The target was a DNA-binding HxlR family transcriptional regulator from Streptomyces.

Target sequence: MVHRRDDPNVCGVTAAISVIEGKWKTMLLWLLESGPQRPAALRRKAPGLTEKVLTVALREMEADGLVHREVHDVLPPKTVYSLTEFGRELAEALAPLSGWGHRRLEKMARAEAAAS

Starting nanobody, numbered sequentially along its chain: QVQLVESGGGLVQPGGSLRLSCAASGSVDAIYEIGWYRQAPGEQRESVASMTRDDAVKYADSVKGRFTISRDNAKNTVALQMNSLKPEDTAVYYCHASALIGWFSFEYWGQGTQVTVSS

Folding the sequences together gives this model.
Amino acid sequence: MVHRRDDPNVCGVTAAISVIEGKWKTMLLWLLESGPQRPAALRRKAPGLTEKVLTVALREMEADGLVHREVHDVLPPKTVYSLTEFGRELAEALAPLSGWGHRRLEKMARAEAAAS
Amino acid sequence: QVQLVESGGGLVQPGGSLRLSCAASGSVDAIYEIGWYRQAPGEQRESVASMTRDDAVKYADSVKGRFTISRDNAKNTVALQMNSLKPEDTAVYYCHASALIGWFSFEYWGQGTQVTVSS
């Protein structure tokens, strides 16, 4: 069934947020901006990220078109992840949002100081 | 990575004063909050004083009026002037910083400096 023309159920911001939900996807986007990386490198840069959680997150990001997985046919097999063009566009859109978030963190710290 | 180095701890009599210093070094985009926590034996670590990048300050109720946090931007250090010290102020004092690296905030701790208030 196609969407009704006058149904306001879909928000572009909500659609963007839906592909970065969870603890780790924004960190993975940020880490992959510097270029292609192997899963082990991503884990070293993200303390607390287990292999199982990383695999699930990367698979979901691949399904959402944000990352590309390349498997090199060598011994042992080598898997490398990189941002797609669509994934890089999302990361660029998130940069100003992170700036806003940083200002919010500073505002909260200042508010705590005023209350003390 | 940020490195925090404390100095200035020691033994002092009740009613005395000490000045702690914390030097921050390392490669970060910003340190937006820096300050002091303390932990007495058998107790939880507690916030003592902190300062934002724009010099807004926060104090624990137990130290208001006795402790003063200040910053020396030329030396990239934060100091805690502790006056009218009481035996209850005896603890290990830790420098703590919240730093921005890229999109994320990270927390850093110093090794701690002992403050003992005893006759």

All structures here were modelled, and every statement about binding is a prediction drawn from those models rather than a measurement.

In round 1, p.Arg53His in the binder's CDR2 was predicted to strongly disfavor binding. Arg53 had formed a salt bridge with the target's Glu106. Histidine is shorter and mostly uncharged at neutral pH, so it probably could not replace that pairing, though the variant could not be placed reliably enough to show its contacts. The starting design remained the parent.

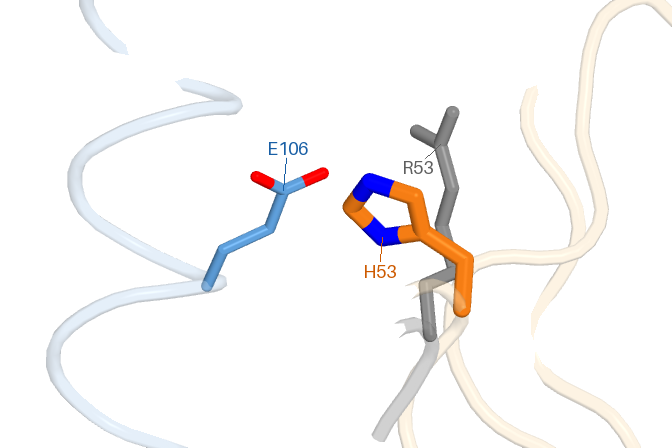
The p.Arg53His edit beside target Glu106, with the old side chain gray, the new one orange and target residues blue, as in all the close-ups. These views use one predicted model apiece and draw its polar contacts as dashes; the text counts only contacts that most of the models share.

Round 2 combined p.Lys58Arg in CDR2 with p.Phe104Leu in CDR3, and predicted affinity fell sharply. Lys58 had lain against the target's Glu112, Ala113 and Ser116, making a salt bridge to the glutamate, while Phe104 had covered target Thr26, Met27 and Trp30. One edit kept the charge and the other kept the hydrophobicity, but both changed shape. With no trustworthy model of this complex, neither could be singled out, and both were dropped.

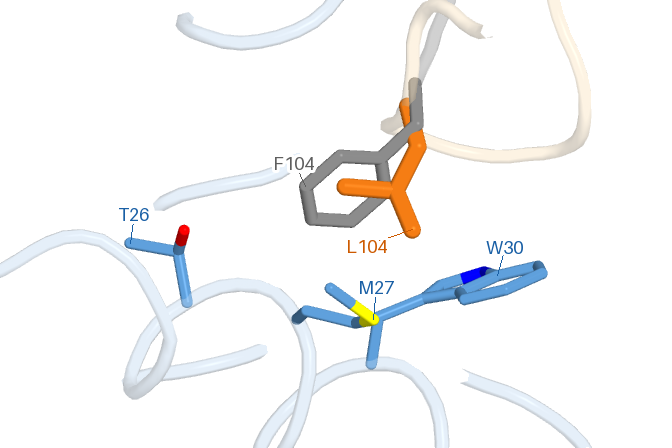
The p.Phe104Leu edit with target Thr26, Met27 and Trp30.

With p.Leu100Phe in CDR3, round 3 was expected to improve binding. Leucine had reached only the target's His102, whereas phenylalanine also met Leu105 and Glu106 on the same helix. The broad ring plausibly covered more of the helical surface, including the hydrophobic leucine. This design became the parent.

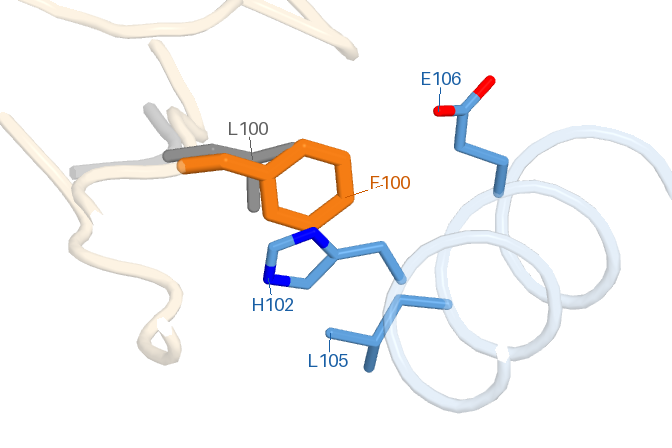
The p.Leu100Phe edit with target His102, Leu105 and Glu106.

After p.Ile101Val in round 4, the complex was predicted to form more readily. Both side chains at this CDR3 position rested against the target's Trp30, so the contacts did not explain the gain. Valine is branched like isoleucine but one carbon smaller, and may simply have fitted more comfortably beside the indole ring. The edit was carried forward.

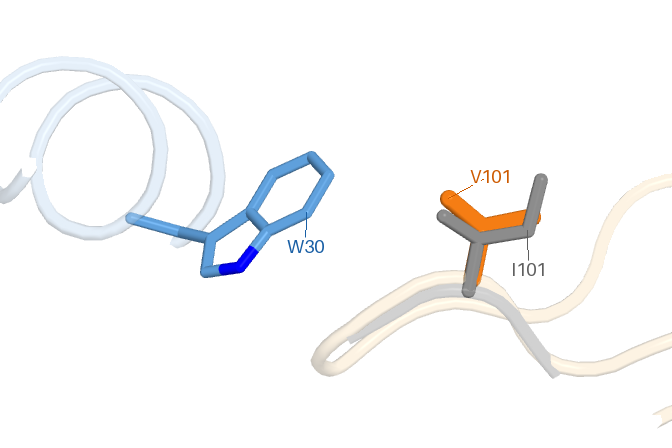
The p.Ile101Val edit with target Trp30.

Round 5 made p.Phe100Leu, which was judged affinity-reducing in the prediction. Back at binder position 100, leucine kept the target's His102 but gave up Leu105 and Glu106. This mirrored round 3 and showed that the preference for the ring held with Val101 next door. The parent kept Phe100.

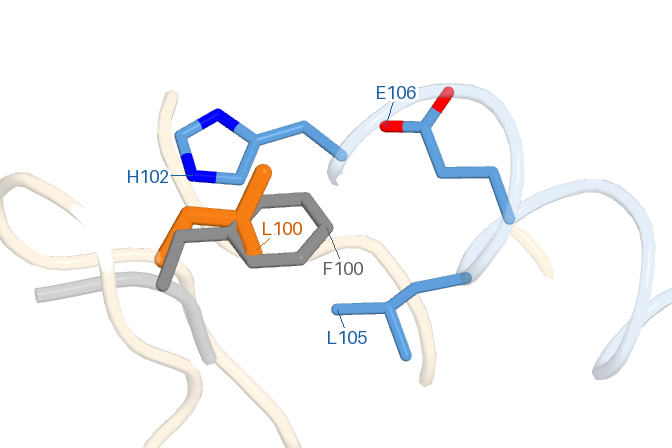
The p.Phe100Leu edit with target His102, Leu105 and Glu106.

In round 6, p.Tyr59Met in CDR2 and p.Ser105Lys in CDR3 together weighed heavily against predicted binding. Tyr59 had only grazed the target's Ser116, a loop residue, and Met59 made a backbone hydrogen bond to it. The binder's Ser105 had lightly touched the target's Leu105, but lysine found no stable partner. The backbone hydrogen bond from binder Gly102 to target His102 also disappeared, suggesting that CDR3 had shifted. The loss could not be assigned to either edit alone, and neither was kept.

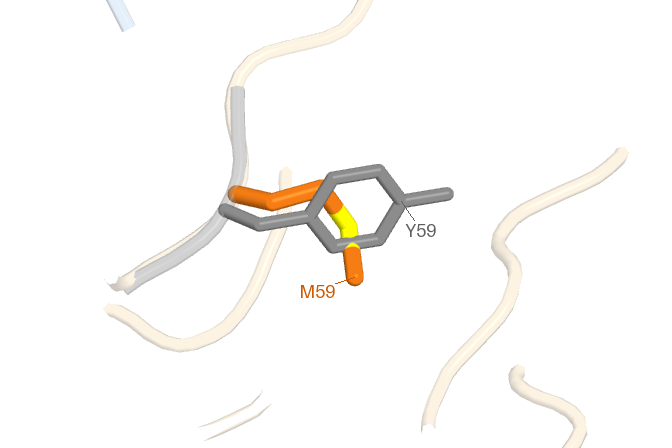
The p.Tyr59Met edit, with no target residue close enough to be drawn.

Round 7 tested p.Ser105Gly, and computed affinity dropped steeply. The faint contact with target Leu105 vanished, while binder Thr52 gained one with target Arg110. Such small changes hardly accounted for so large an effect. Serine may have helped hold the shape of CDR3, which the more flexible glycine would do less well. The parent was unchanged.

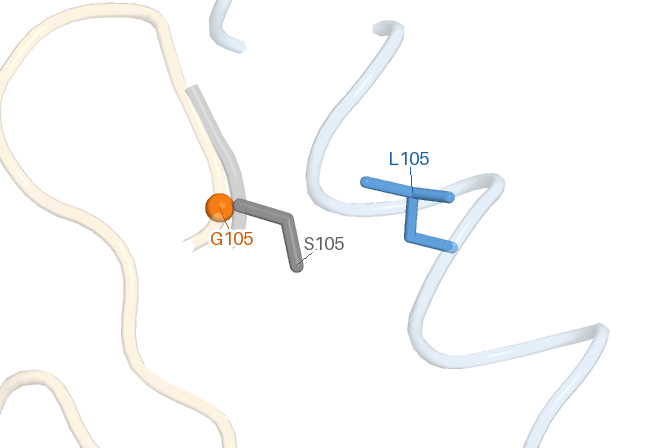
The p.Ser105Gly edit with target Leu105.

The edit in round 8, p.Phe104Tyr, would probably compromise binding, according to the prediction. Tyrosine preserved the ring's contacts with target Thr26, Met27 and Trp30, and added hydrogen bonds to Thr26 and the backbone of Met27. A hydroxyl must shed water to enter an interface, and here the new bonds may not have repaid that cost. Phe104 stayed.

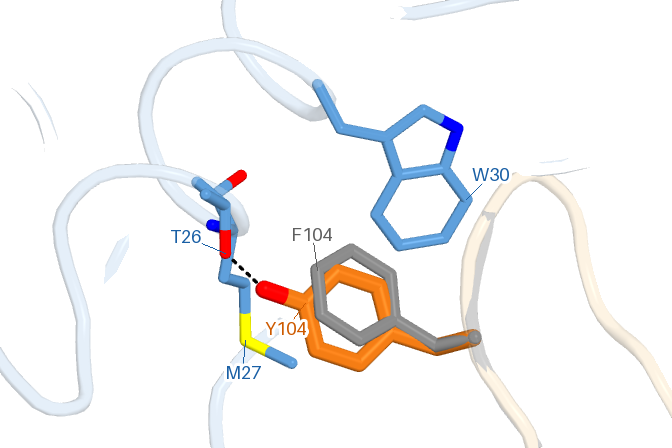
The p.Phe104Tyr edit with target Thr26, Met27 and Trp30.

With p.Phe104Trp in round 9, the complex was expected to form about as readily as the parent's. Tryptophan lay against the same target residues, Thr26, Met27 and Trp30. The patch apparently had room for a larger aromatic group but offered nothing extra for it, and the edit was not adopted.

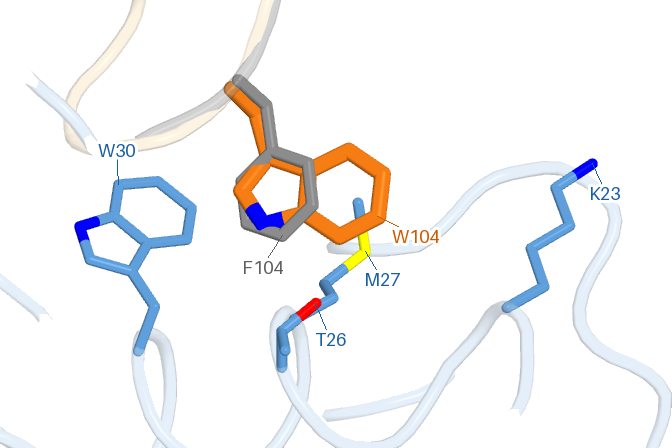
The p.Phe104Trp edit with target Lys23, Thr26, Met27 and Trp30.

Round 10 introduced p.Trp103Tyr in CDR3, which came out as strongly affinity-reducing in the model. Trp103 had nestled among the target's Thr26, Leu29, Trp30, Ala91, Leu94, Ala95 and Ser98, bridging helical segments far apart in sequence. Tyrosine held on to Thr26, Trp30 and Leu94 and kept the backbone hydrogen bond to target His102. It also formed hydrogen bonds to the target's Glu33 and the backbone of Ala91, but lost the packing against Leu29, Ala91, Ala95 and Ser98. Polar bonds seemed a poor substitute for filling this largely hydrophobic pocket, and Trp103 was retained.

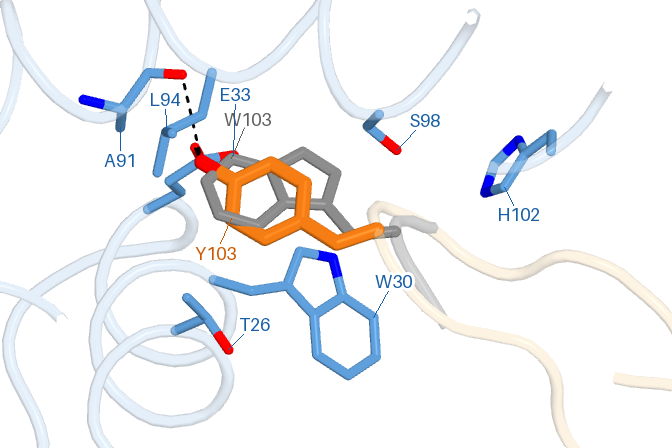
The p.Trp103Tyr edit with target Thr26, Trp30, Glu33, Ala91, Leu94, Ser98 and His102.

In round 11, p.Phe104Gly was predicted to disfavor binding. Without the ring that had covered target Thr26, Met27 and Trp30, this position merely brushed Met27 and His102. The neighboring binder Trp103 also lost touch with target Leu29, so Phe104 may have helped seat the tryptophan as well as making its own contacts. The edit was discarded.

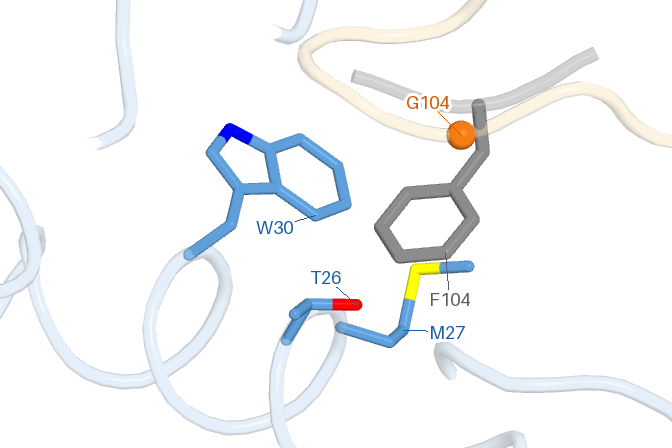
The p.Phe104Gly edit with target Thr26, Met27 and Trp30.

Round 12 made p.Ser105Leu, and predicted affinity was far lower. Unlike serine, the new leucine made no lasting contact with the target. Binder Tyr32 gained a hydrogen bond to the backbone of target Leu105, but Thr52 lost target Ala109, Phe100 lost target Glu106, and Gly102 lost its backbone bond to target His102. Since both removing and enlarging the side chain had fared badly, serine probably suited the local loop geometry. It remained in the parent.

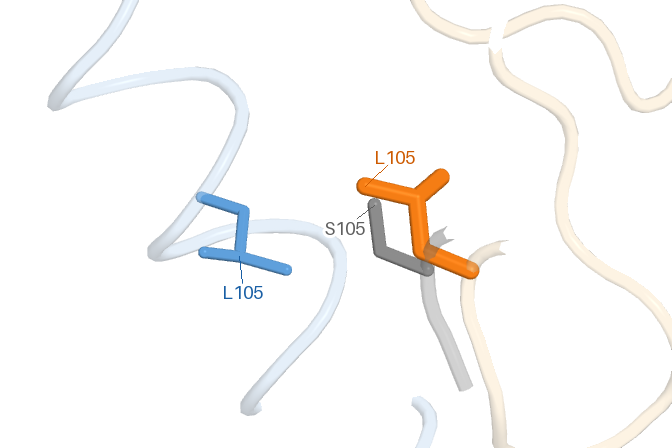
The p.Ser105Leu edit with target Leu105.

Round 13 paired p.Arg53Ile with p.Ser105Arg, a combination expected to compromise binding severely. Uncharged Ile53 gave up the salt bridge to target Glu106 and found no consistent contact in its place. Arg105, like serine, only skimmed target Leu105, and the bond between binder Gly102 and target His102 was lost again. Both positions had already proved sensitive, so either edit could have been responsible. Neither was carried forward.

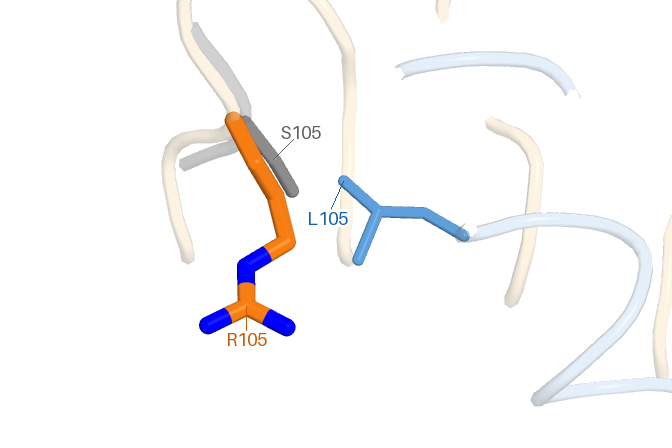
The p.Ser105Arg edit with target Leu105.

With p.Glu33Ile in CDR1 and p.Thr52Val in CDR2, round 14 gave a complex predicted to form more readily. The binder's Glu33 had sat near the like-charged target Glu112, whereas isoleucine removed that charge and leaned on target Ala109. Valine, similar in shape to threonine but without its hydroxyl, kept Ala109 and added target Arg110. The salt bridge to Arg110 passed from binder Asp54 to Asp55, and binder Ala56 came against that arginine too. Less repulsion and a more hydrophobic surface around Ala109 were both plausible reasons, but the edits were not tested separately. The pair entered the parent.

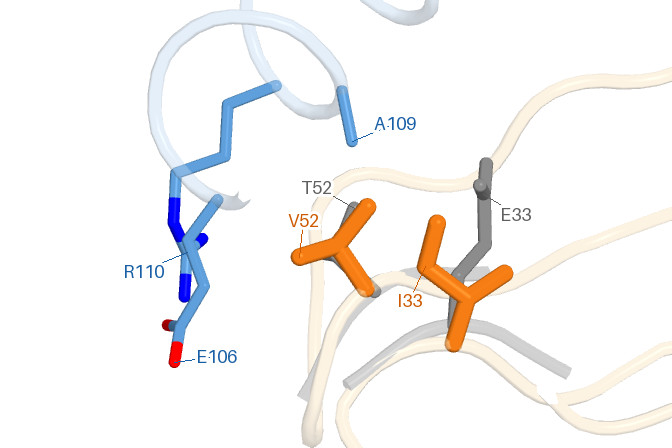
The p.Thr52Val and p.Glu33Ile edits with target Glu106, Ala109 and Arg110.

In round 15, p.Trp103Val was predicted to be heavily affinity-reducing. Valine still touched target Trp30 and Ser98, with backbone hydrogen bonds to Ser98 and His102, but no longer reached Thr26, Leu29, Ala91 or Leu94. Elsewhere, binder Arg53 gained packing against target Glu106 and binder Phe106 against target Met27. Meanwhile Ala56 lost target Arg110, Phe100 lost target Glu106, and Gly102 lost its bond to target His102. As with tyrosine, the pocket appeared underfilled, so hydrophobicity without size was evidently not enough. The parent kept Trp103.

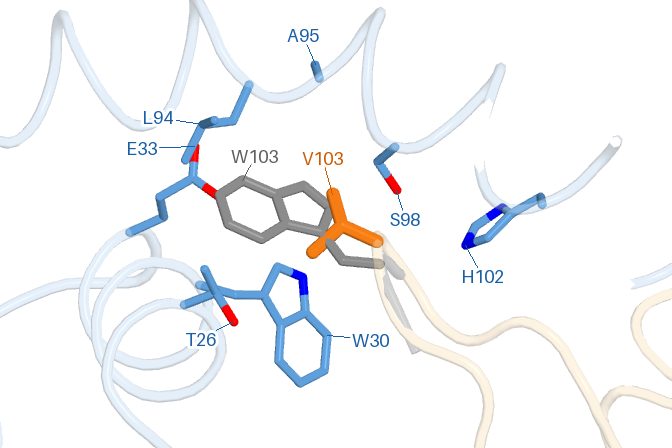
The p.Trp103Val edit with target Thr26, Trp30, Glu33, Leu94, Ala95, Ser98 and His102.

Round 16 tested p.Gly102Ser in CDR3, which disfavored binding in the model. Serine preserved the backbone hydrogen bond to target His102, and both pressed against and hydrogen-bonded to target Trp30. However, binder Val101 lost its own contact with Trp30, suggesting that even a small side chain here displaced a useful hydrophobic neighbor. Gly102 was retained.

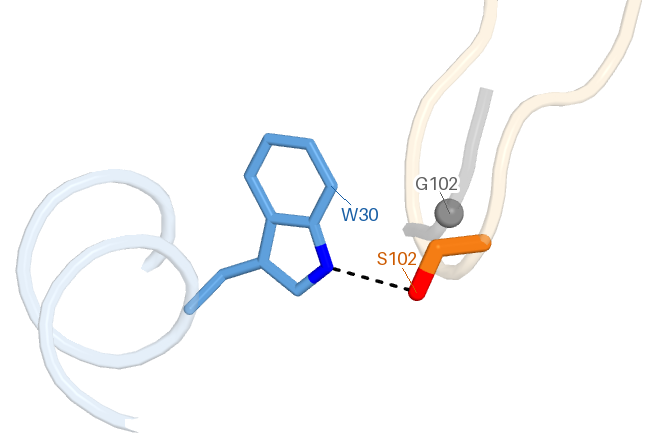
The p.Gly102Ser edit with target Trp30.

The best design overall was the parent from round 14, carrying p.Glu33Ile, p.Thr52Val, p.Leu100Phe and p.Ile101Val. Its interface was modelled with confidence, and its predicted binding was far better than that of the starting nanobody.

Final sequence: QVQLVESGGGLVQPGGSLRLSCAASGSVDAIYIIGWYRQAPGEQRESVASMVRDDAVKYADSVKGRFTISRDNAKNTVALQMNSLKPEDTAVYYCHASAFVGWFSFEYWGQGTQVTVSS

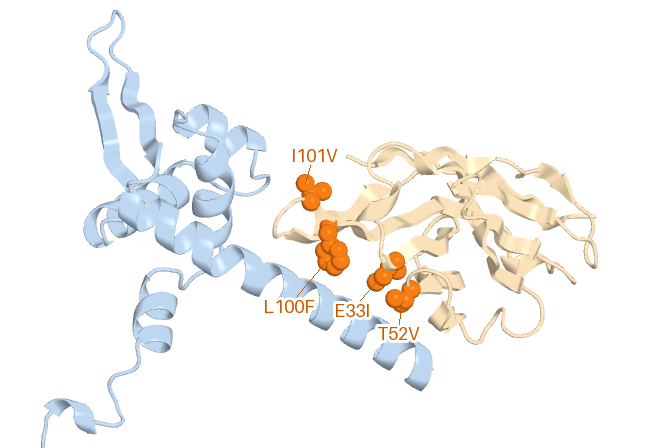
The whole final complex, with the target pale blue, the binder pale orange and the side chains that differ from the start as orange spheres.

Taken together, the predictions favored a binder that met this mostly helical site with aromatic side chains from CDR3. They called for tryptophan at binder position 103, filling the pocket lined by target Thr26, Leu29, Trp30, Ala91, Leu94 and Ser98. Position 104 did best with phenylalanine or tryptophan over target Thr26, Met27 and Trp30, and position 100 with phenylalanine along target His102, Leu105 and Glu106. Between and beside these rings, small residues were preferred: Val101 against target Trp30, Gly102 with its backbone bond to target His102, and Ser105 despite its slight contact.

Further along the target, the predictions favored hydrophobic Ile33 and Val52, taken as a pair, around target Ala109. Complementary charges surrounded them, with binder Arg53 facing target Glu106, Asp55 facing Arg110 and Lys58 facing Glu112, although only the Arg53 position was edited on its own. The changes to avoid were shrinking Trp103, stripping the ring from position 100 or 104, replacing Arg53 or Ser105, and probably leaving an acidic residue near target Glu112. Extra hydrogen bonds were no guide to success, since adding a hydroxyl at binder position 102, 103 or 104 made new bonds each time and still lowered predicted binding.